# Antibody mutations at the surface of a phage head-tail joining protein

The antibody Fv covers a surface of loops and short stretches of strand on a phage head-tail joining protein from Roseobacteraceae. Acidic side chains are plentiful there, interspersed with nonpolar ones and the occasional arginine. All structures and binding outcomes described here are computed rather than measured.

Target sequence: MGEALRHFPLENGLTDNSRDVIDLTAVLRVGNAEPSSVGGSTWNSRLAVDKAQAHVSHSAYPELEIKVGDKLRAVERPGEPWFEVLSINDRMQGRLIVELGEA

Starting antibody: VH: EVQLVQSGAEVKKPGSSVKVSCKASGYNFTDHRYSWVRQAPGQGLEWMGVINLKKDRTNYAQKFQGRVTITADESTSTAYMELSSLRSEDTAVYYCARAEPGRPSVFAYWGQGTLVTVSS VL: NFMLTQPHSVSESPGKTVTISCTRSSGSIKISYIQWYQQRPGSAPTTVIYEDDKRPSGVPDRFSGSIDSSSNSASLTISGLKTEDEADYYCQSYDGPKIIWVFGGGTKLTVL

Co-folded model of the target and the binder:
């Protein structure tokens, strides 16, 4: 179950026309509460405030060229918020885990 | 100035093939995508396929898979669309169109169109 | 795959405003950008709106585009209609995962 994101390629903070703007569907988790619990739950199941994580099937998007410093926009969420790509973890099965900060 | 100039009208018999050309000028030919879009008389626009020269990839609409071949000749800055096993319903104007750099969804430039008539 | 549905025809008087709809059959209208093309008889299409609501240079500001999530549709609005606006209008979207482009069926605008 994913949501629509729009990927904006950047180079040094400016639009990078050598790479495509790509529309994609991905699972997006957005941090909005401090992780904490007492008596049984672990605090490692929640994202920090101002952080987000996107799970992208790279094999479904062969023209996606995502780099650190790029922007994603969550076009289906209220306010269509922006996120900056902070790190990318590429998996052997063509799945990307993208760590994001709120921009 | 960006221009896409297509080859002239053709009359073909059923069962034959047609190859339409689209010559690009005014820019770097290999940095772009070139789509082919057709329009039967009195009908709407129908996308047929694309060649992405920057990535060296092609893709075709399912309806035309197996009958259409899109190629390019970099030395002449020309894209080609070949449609085989022609039928009367393939009578249409065939357009080439170029996407904007970095904006794959947008057809910013169109050729003038090539009428292909398929009749016995 | 998805389809884009447009009314077959619309008409309106010079000086008035017309809106042409483009409804997406499955998936959110917001998932991909919407383009609008104008085609006069005997001519190639030309872009009047790209990326939902942007105008290319040279297109008058009386042409505008919008997206309505509640009806899952895009709209082309032409205000101050002129007789030269009489044309066929097509919406278009792009399916990134499948690498396909989809056109609406087209709308004939008559200016009476």
């Amino acid at each position: 179950m994913g949501e629509a994101l729009r990927h904006f390629p950047l180079e040094n903070g400016l639009t990078d026309n050598s790479r495509d703007v790509i529309d994609l569907t991905a699972v997006l988790r957005v941090g909005n509460a401090e992780p904490s619990s007492v008596g049984g739950s672990t605090w490692n199941s929640r994202l920090a405030v101002d952080k987000a994580q996107a799970h992208v099937s790279h094999s479904a998007y062969p023209e996606l060229e995502i780099k650190v410093g790029d922007k994603l926009r969550a076009v289906e969420r209220p306010g269509e918020p922006w996120f900056e790509v902070l790190s990318i973890n590429d998996r052997m099965q063509g799945r990307l885990i993208v760590e994001l900060g709120e921009a | 100035e960006v221009q896409l100039v297509q080859s002239g009208a053709e009359v073909k018999k059923p069962g034959s093939s047609v190859k339409v050309s689209c010559k690009a000028s005014g820019y770097n030919f290999t940095d772009h995508r070139y789509s082919w879009v057709r329009q039967a008389p009195g009908q709407g626009l129908e996308w047929m396929g694309v060649i992405n020269l920057k990535k060296d990839r092609t893709n075709y609409a399912q309806k035309f898979q197996g009958r259409v071949t899109i190629t390019a000749d970099e030395s002449t800055s020309t894209a080609y669309m070949e449609l085989s096993s022609l039928r009367s319903e393939d009578t249409a104007v065939y357009y080439c169109a170029r996407a904007e750099p970095g904006r794959p969804s947008v057809f910013a430039y169109w050729g003038q169109g090539t009428l292909v008539t398929v009749s016995s | 795959n998805f389809m884009l549905t447009q009314p077959h025809s619309v008409s309106e008087s010079p000086g008035k405003t017309v809106t042409i709809s483009c409804t997406r059959s499955s998936g959110s209208i917001k998932i991909s950008y919407i383009q609008w093309y104008q085609q006069r008889p005997g001519s190639a299409p030309t872009t009047v709106i790209y990326e939902d609501d942007k105008r290319p240079s040279g297109v008058p500001d009386r042409f505008s585009g919008s997206i309505d999530s509640s009806s899952n549709s895009a709209s082309l609005t032409i205000s101050g209609l002129k007789t030269e606006d009489e044309a066929d209008y097509y919406c278009q979207s792009y399916d990134g995962p499948k690498i396909i482009w989809v056109f609406g069926g087209g709308t004939k605008l008559t200016v009476l």

Heavy-chain and light-chain residues carry the prefixes H: and L:, target residues carry none, and numbering is sequential along each chain. Each design is made from and compared with the reference, the best design so far, which is initially the starting antibody.

## H:K54T and L:I31Y

With H:K54T and L:I31Y together, predicted affinity falls sharply. In the reference, H:K54 in CDR-H2 hydrogen-bonds to the S18 backbone, and L:I31 in CDR-L1 rests against A4. The variant cannot be placed reliably on the target, and the effects of the shorter threonine and bulkier tyrosine cannot be separated.

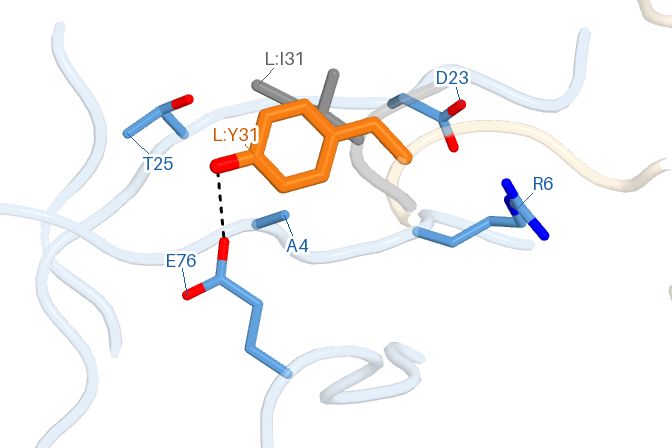
L:I31Y near A4, R6 and E76, with the old side chain gray, the new one orange and target residues blue. Each close-up shows one of several predicted models, with close polar atoms joined by dashes; the text counts only contacts that most of the models share.

## H:P104S and L:K30R

Combining H:P104S with L:K30R lowers predicted affinity greatly. The CDR-H3 proline lies against D20, while the CDR-L1 lysine forms a salt bridge with E80 and hydrogen-bonds to the V75 backbone. Arginine keeps the charge but alters its reach and shape. Without a dependable model of the complex, the cause remains open.

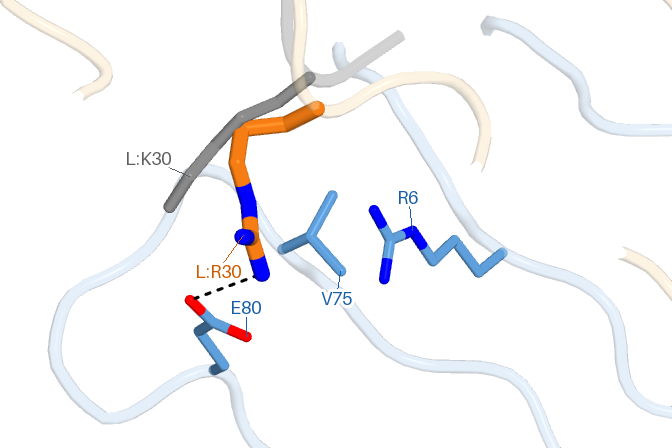
L:K30R beside target residues R6, V75 and E80.

## H:R57L

H:R57L produces a large rise in predicted affinity and becomes the reference. The CDR-H2 arginine gives up its salt bridge with E63, and leucine instead sits against P62 and E63. H:K55 gains packing with E63 and E65, and L:I31 with E76, while L:K30 loses its packing with V75. Because H:R33 already pairs with E63, nonpolar contact on this loop may be worth more than another positive charge.

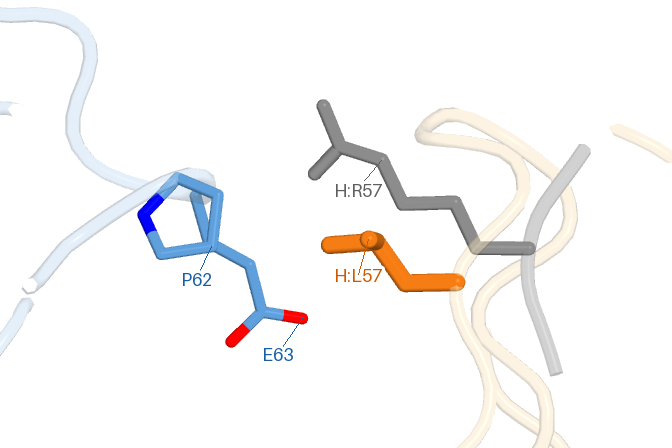
H:R57L beside target residues P62 and E63.

## L:Y33F and L:D52N

Predicted affinity drops steeply with L:Y33F and L:D52N. In the reference, the CDR-L1 tyrosine lies against R6, and L:D52 in CDR-L2 has no lasting target contact. The mutations remove a hydroxyl and a negative charge, either of which might help accommodate R6, but no trustworthy binding geometry emerges to support this.

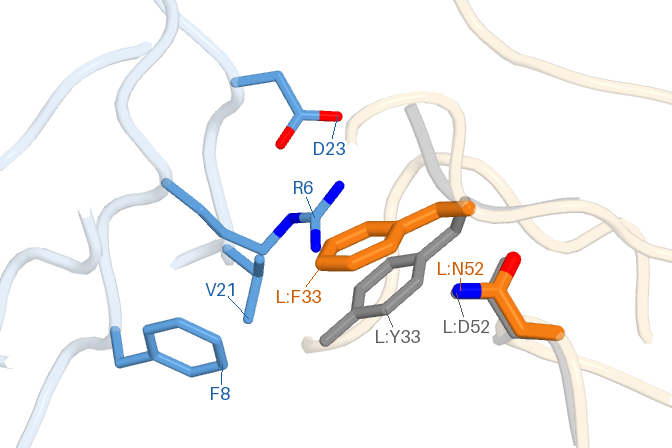
L:Y33F and L:D52N laid onto the earlier design's pose, with R6, F8, V21 and D23.

## L:Y33F and L:G96I

Pairing L:Y33F with L:G96I also causes a large fall in predicted affinity. The tyrosine contacts R6, and the CDR-L3 glycine only grazes D23; where their replacements sit is uncertain. The recurrence of L:Y33F suggests that the hydroxyl matters, although a branched isoleucine could also crowd the interface.

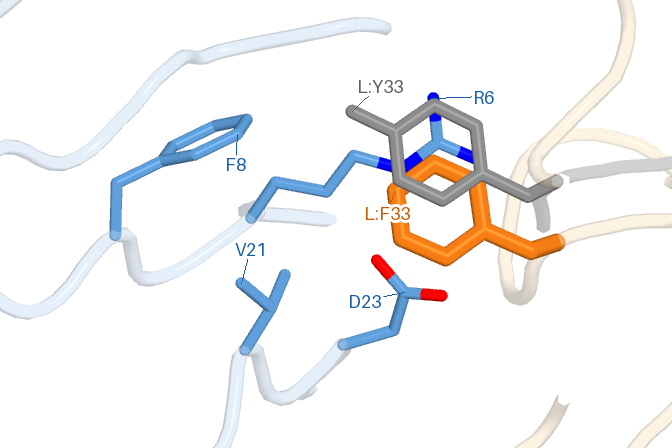
L:Y33F among target residues R6, F8, V21 and D23.

## H:P104L

H:P104L alone sends predicted affinity far down. Proline's contact with D20 gives way to a complex that cannot be modelled with confidence. Its compact ring may hold CDR-H3 in shape, which would also fit the earlier design containing serine here.

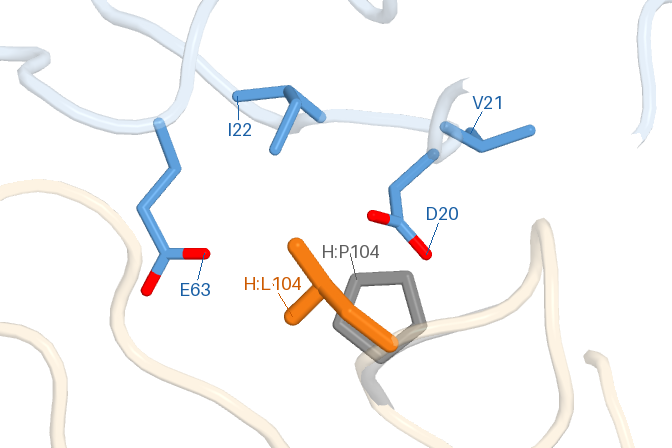
H:P104L with target residues D20, V21, I22 and E63.

## H:E100K and L:P97Y

With H:E100K and L:P97Y, predicted affinity rises, and both mutations are carried forward. In CDR-L3, tyrosine extends proline's contact with Y61 to A60. Neither glutamate nor lysine at H:100 steadily touches the target, but the charge reversal may suit an acidic surface. Nearby, H:G102 gains a backbone hydrogen bond with N17. Either mutation, or both, could account for the rise.

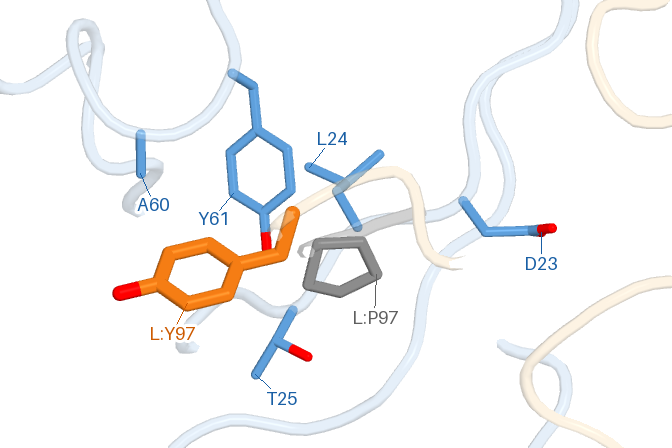
L:P97Y near target residues D23, L24, A60 and Y61.

## H:R33K

H:R33K leaves predicted affinity essentially unchanged, and the reference keeps arginine. Both side chains form salt bridges from CDR-H1 to D20 and E63, suggesting that positive charge matters more here than the group carrying it.

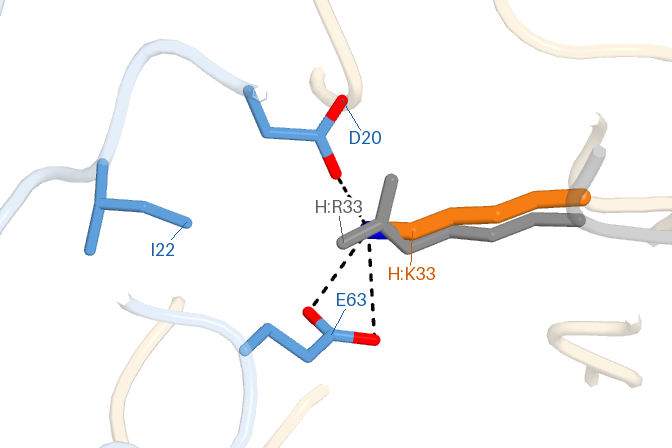
H:R33K with target residues D20, I22 and E63.

## L:I31S

Predicted affinity holds about steady with L:I31S, which is not retained. Isoleucine packs against A4 and E76, whereas serine only brushes A4, R6 and D23. The bond between H:G102 and N17 also disappears. Neither that bond nor the isoleucine's packing appears essential.

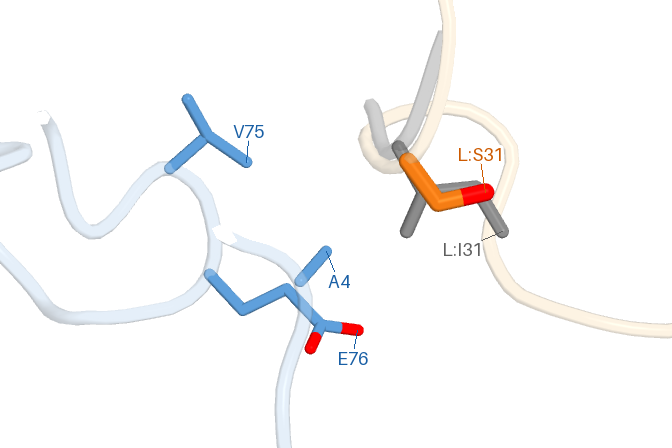
L:I31S near target residues A4, V75 and E76.

## L:G96S

L:G96S raises predicted affinity and joins the reference. Glycine makes only glancing contact with D23 and Y61, whereas serine hydrogen-bonds to the D23 backbone. A small polar side chain apparently suits this strand, where the earlier isoleucine offers more bulk and no hydroxyl.

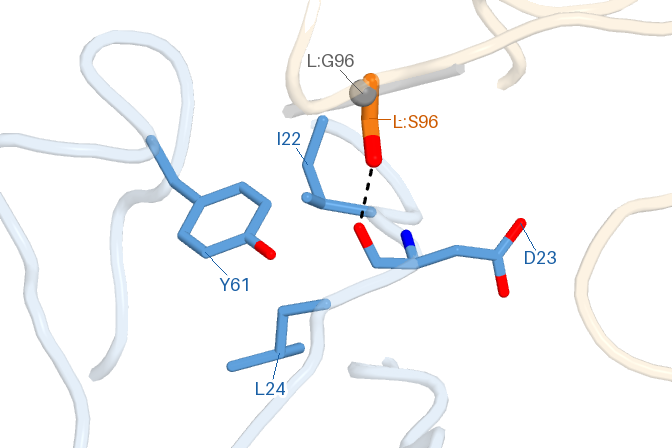
L:G96S beside target residues I22, D23, L24 and Y61.

## H:G102W

H:G102W brings a steep fall in predicted affinity. Tryptophan keeps glycine's backbone bond with V21, still hydrogen-bonds to N17, and adds packing against N17 and S18. Elsewhere, L:I31 leaves E76 while L:K30 and L:I99 gain packing. These contacts do not explain the fall; CDR-H3 may need glycine's small size or backbone freedom.

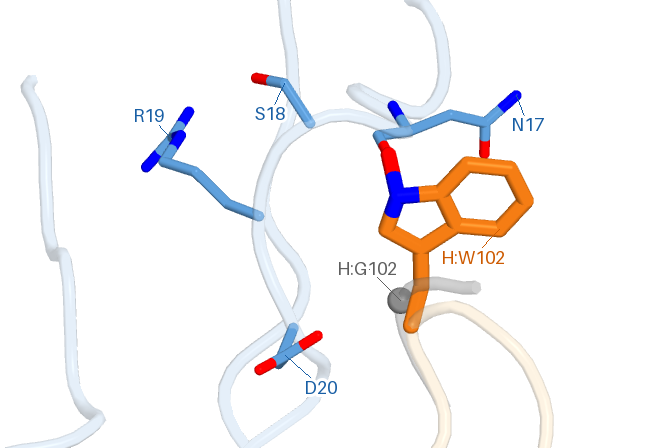
H:G102W alongside target residues N17, S18, R19 and D20.

## L:I31P

Predicted affinity falls with L:I31P. Proline keeps the A4 contact and adds a backbone hydrogen bond to R6, but loses E76. Neighbouring L:K30 loses its bond to V75, and the E65 salt bridge passes from H:K55 to H:K54. Since serine is tolerated here, a constrained CDR-L1 backbone is a likelier cause than lost packing.

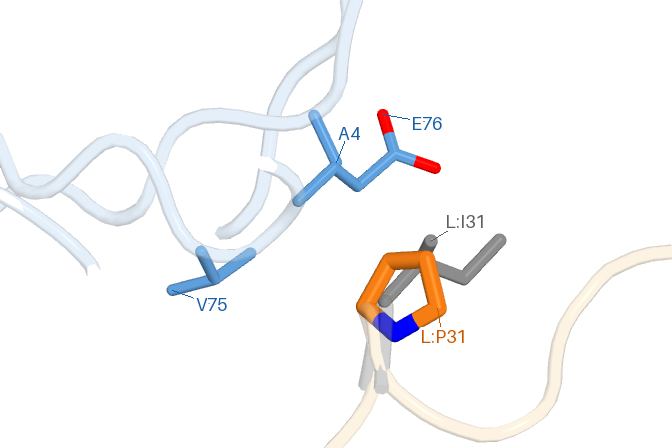
L:I31P with target residues A4, V75 and E76.

## H:R33Y

H:R33Y lowers predicted affinity. Tyrosine touches and hydrogen-bonds to D20 but cannot reproduce arginine's salt bridges with D20 and E63. H:K55 takes up those partners, while hydrogen bonds from H:N52 to E63 and H:K54 to S18 disappear. Together with the tolerance for lysine, this points to a preference for positive charge at H:33.

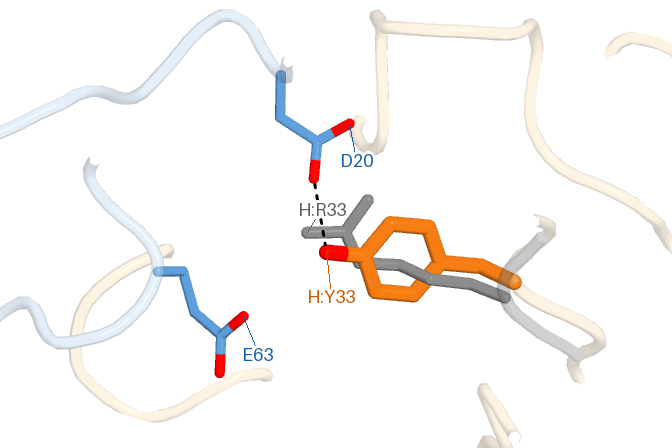
H:R33Y beside target residues D20 and E63.

## H:R103Y and L:Y33R

When H:R103Y accompanies L:Y33R, predicted affinity falls. Either residue at H:103 in CDR-H3 rests on V21. At L:33, arginine gains a salt bridge with D23 but puts a positive charge against R6, where tyrosine is neutral. L:D52 now pairs with R6, and L:I31 loses its packing. Repulsion may outweigh the new salt bridges, though neither mutation is tested alone.

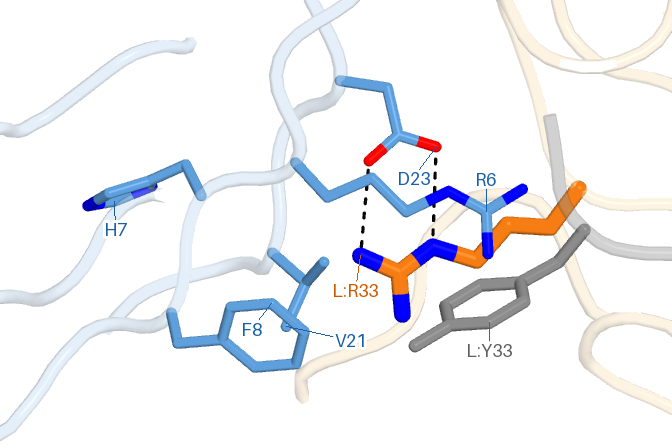
L:Y33R among target residues R6, F8, V21 and D23.

## H:R33Y and L:K30Y

The combination of H:R33Y and L:K30Y reduces predicted affinity sharply. H:Y33 again trades salt bridges for a hydrogen bond and packing with D20. L:Y30 lies against V75 and bonds to R6 through its backbone, but loses lysine's E80 salt bridge and V75 hydrogen bond. The fall exceeds that of H:R33Y alone, suggesting that the lysine contributes too.

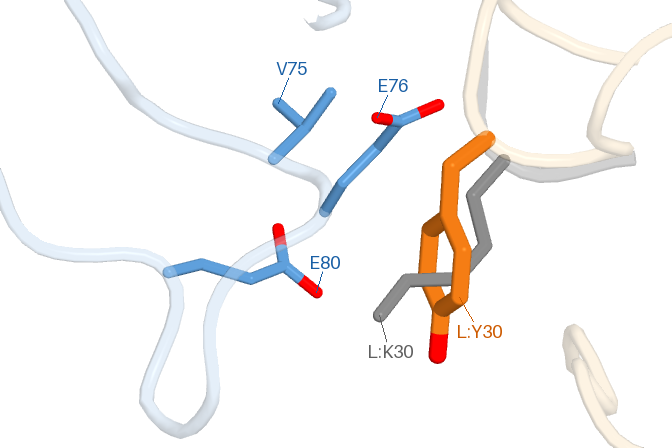
L:K30Y near target residues V75, E76 and E80.

## H:K54T and H:G102L

A large fall in predicted affinity follows H:K54T with H:G102L. Threonine loses lysine's bond to S18 and finds no stable partner. Leucine preserves the backbone bond with V21 but replaces that with N17 by packing. The result fits the poor tolerance for tryptophan at H:102, although H:K54T may share the cost.

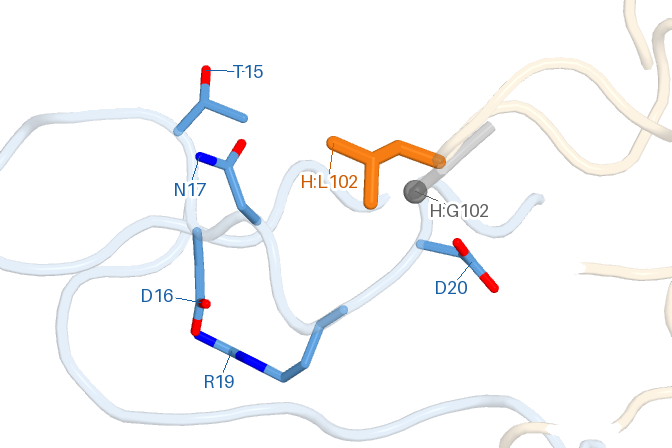
H:G102L alongside target residues T15, N17, R19 and D20.

## H:R57L, H:E100K, L:G96S and L:P97Y together

The best design overall carries H:R57L, H:E100K, L:G96S and L:P97Y. Its predicted affinity is far above that of the starting antibody, and its interface is modelled with confidence.

Final antibody: VH: EVQLVQSGAEVKKPGSSVKVSCKASGYNFTDHRYSWVRQAPGQGLEWMGVINLKKDLTNYAQKFQGRVTITADESTSTAYMELSSLRSEDTAVYYCARAKPGRPSVFAYWGQGTLVTVSS VL: NFMLTQPHSVSESPGKTVTISCTRSSGSIKISYIQWYQQRPGSAPTTVIYEDDKRPSGVPDRFSGSIDSSSNSASLTISGLKTEDEADYYCQSYDSYKIIWVFGGGTKLTVL

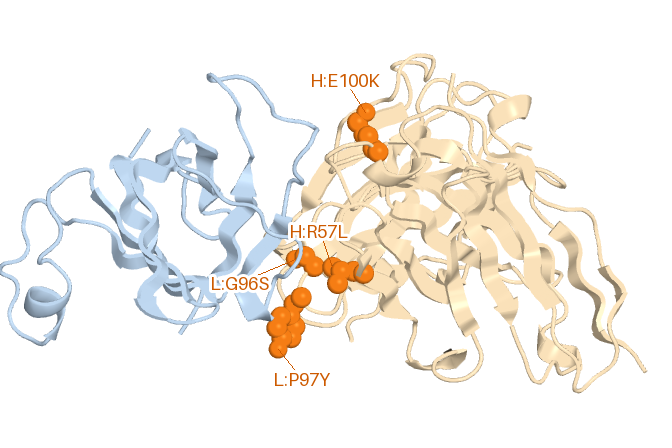
The final complex, with the target pale blue, the antibody pale orange and side chains that differ from the start as orange spheres.

## What the target wants from a binder

The predictions favor positive side chains facing particular acids: arginine or lysine at H:33 for D20 and E63, and lysine at L:30 for E80. Beside P62, however, they prefer leucine to arginine at H:57. In CDR-L3 they favor a small hydrogen-bond donor at L:96 for the D23 backbone, as well as tyrosine at L:97 against A60 and Y61, the latter tested only together with lysine at H:100.

They also favor keeping H:G102 and H:P104 along the target loop from N17 to V21 and, less certainly, L:Y33 against R6 and H:K54 at S18. L:31 accepts isoleucine or serine. The changes they discourage are bulk at H:102, replacing the proline at H:104, introducing proline at L:31, and exchanging the charges at H:33 or L:30 for tyrosine.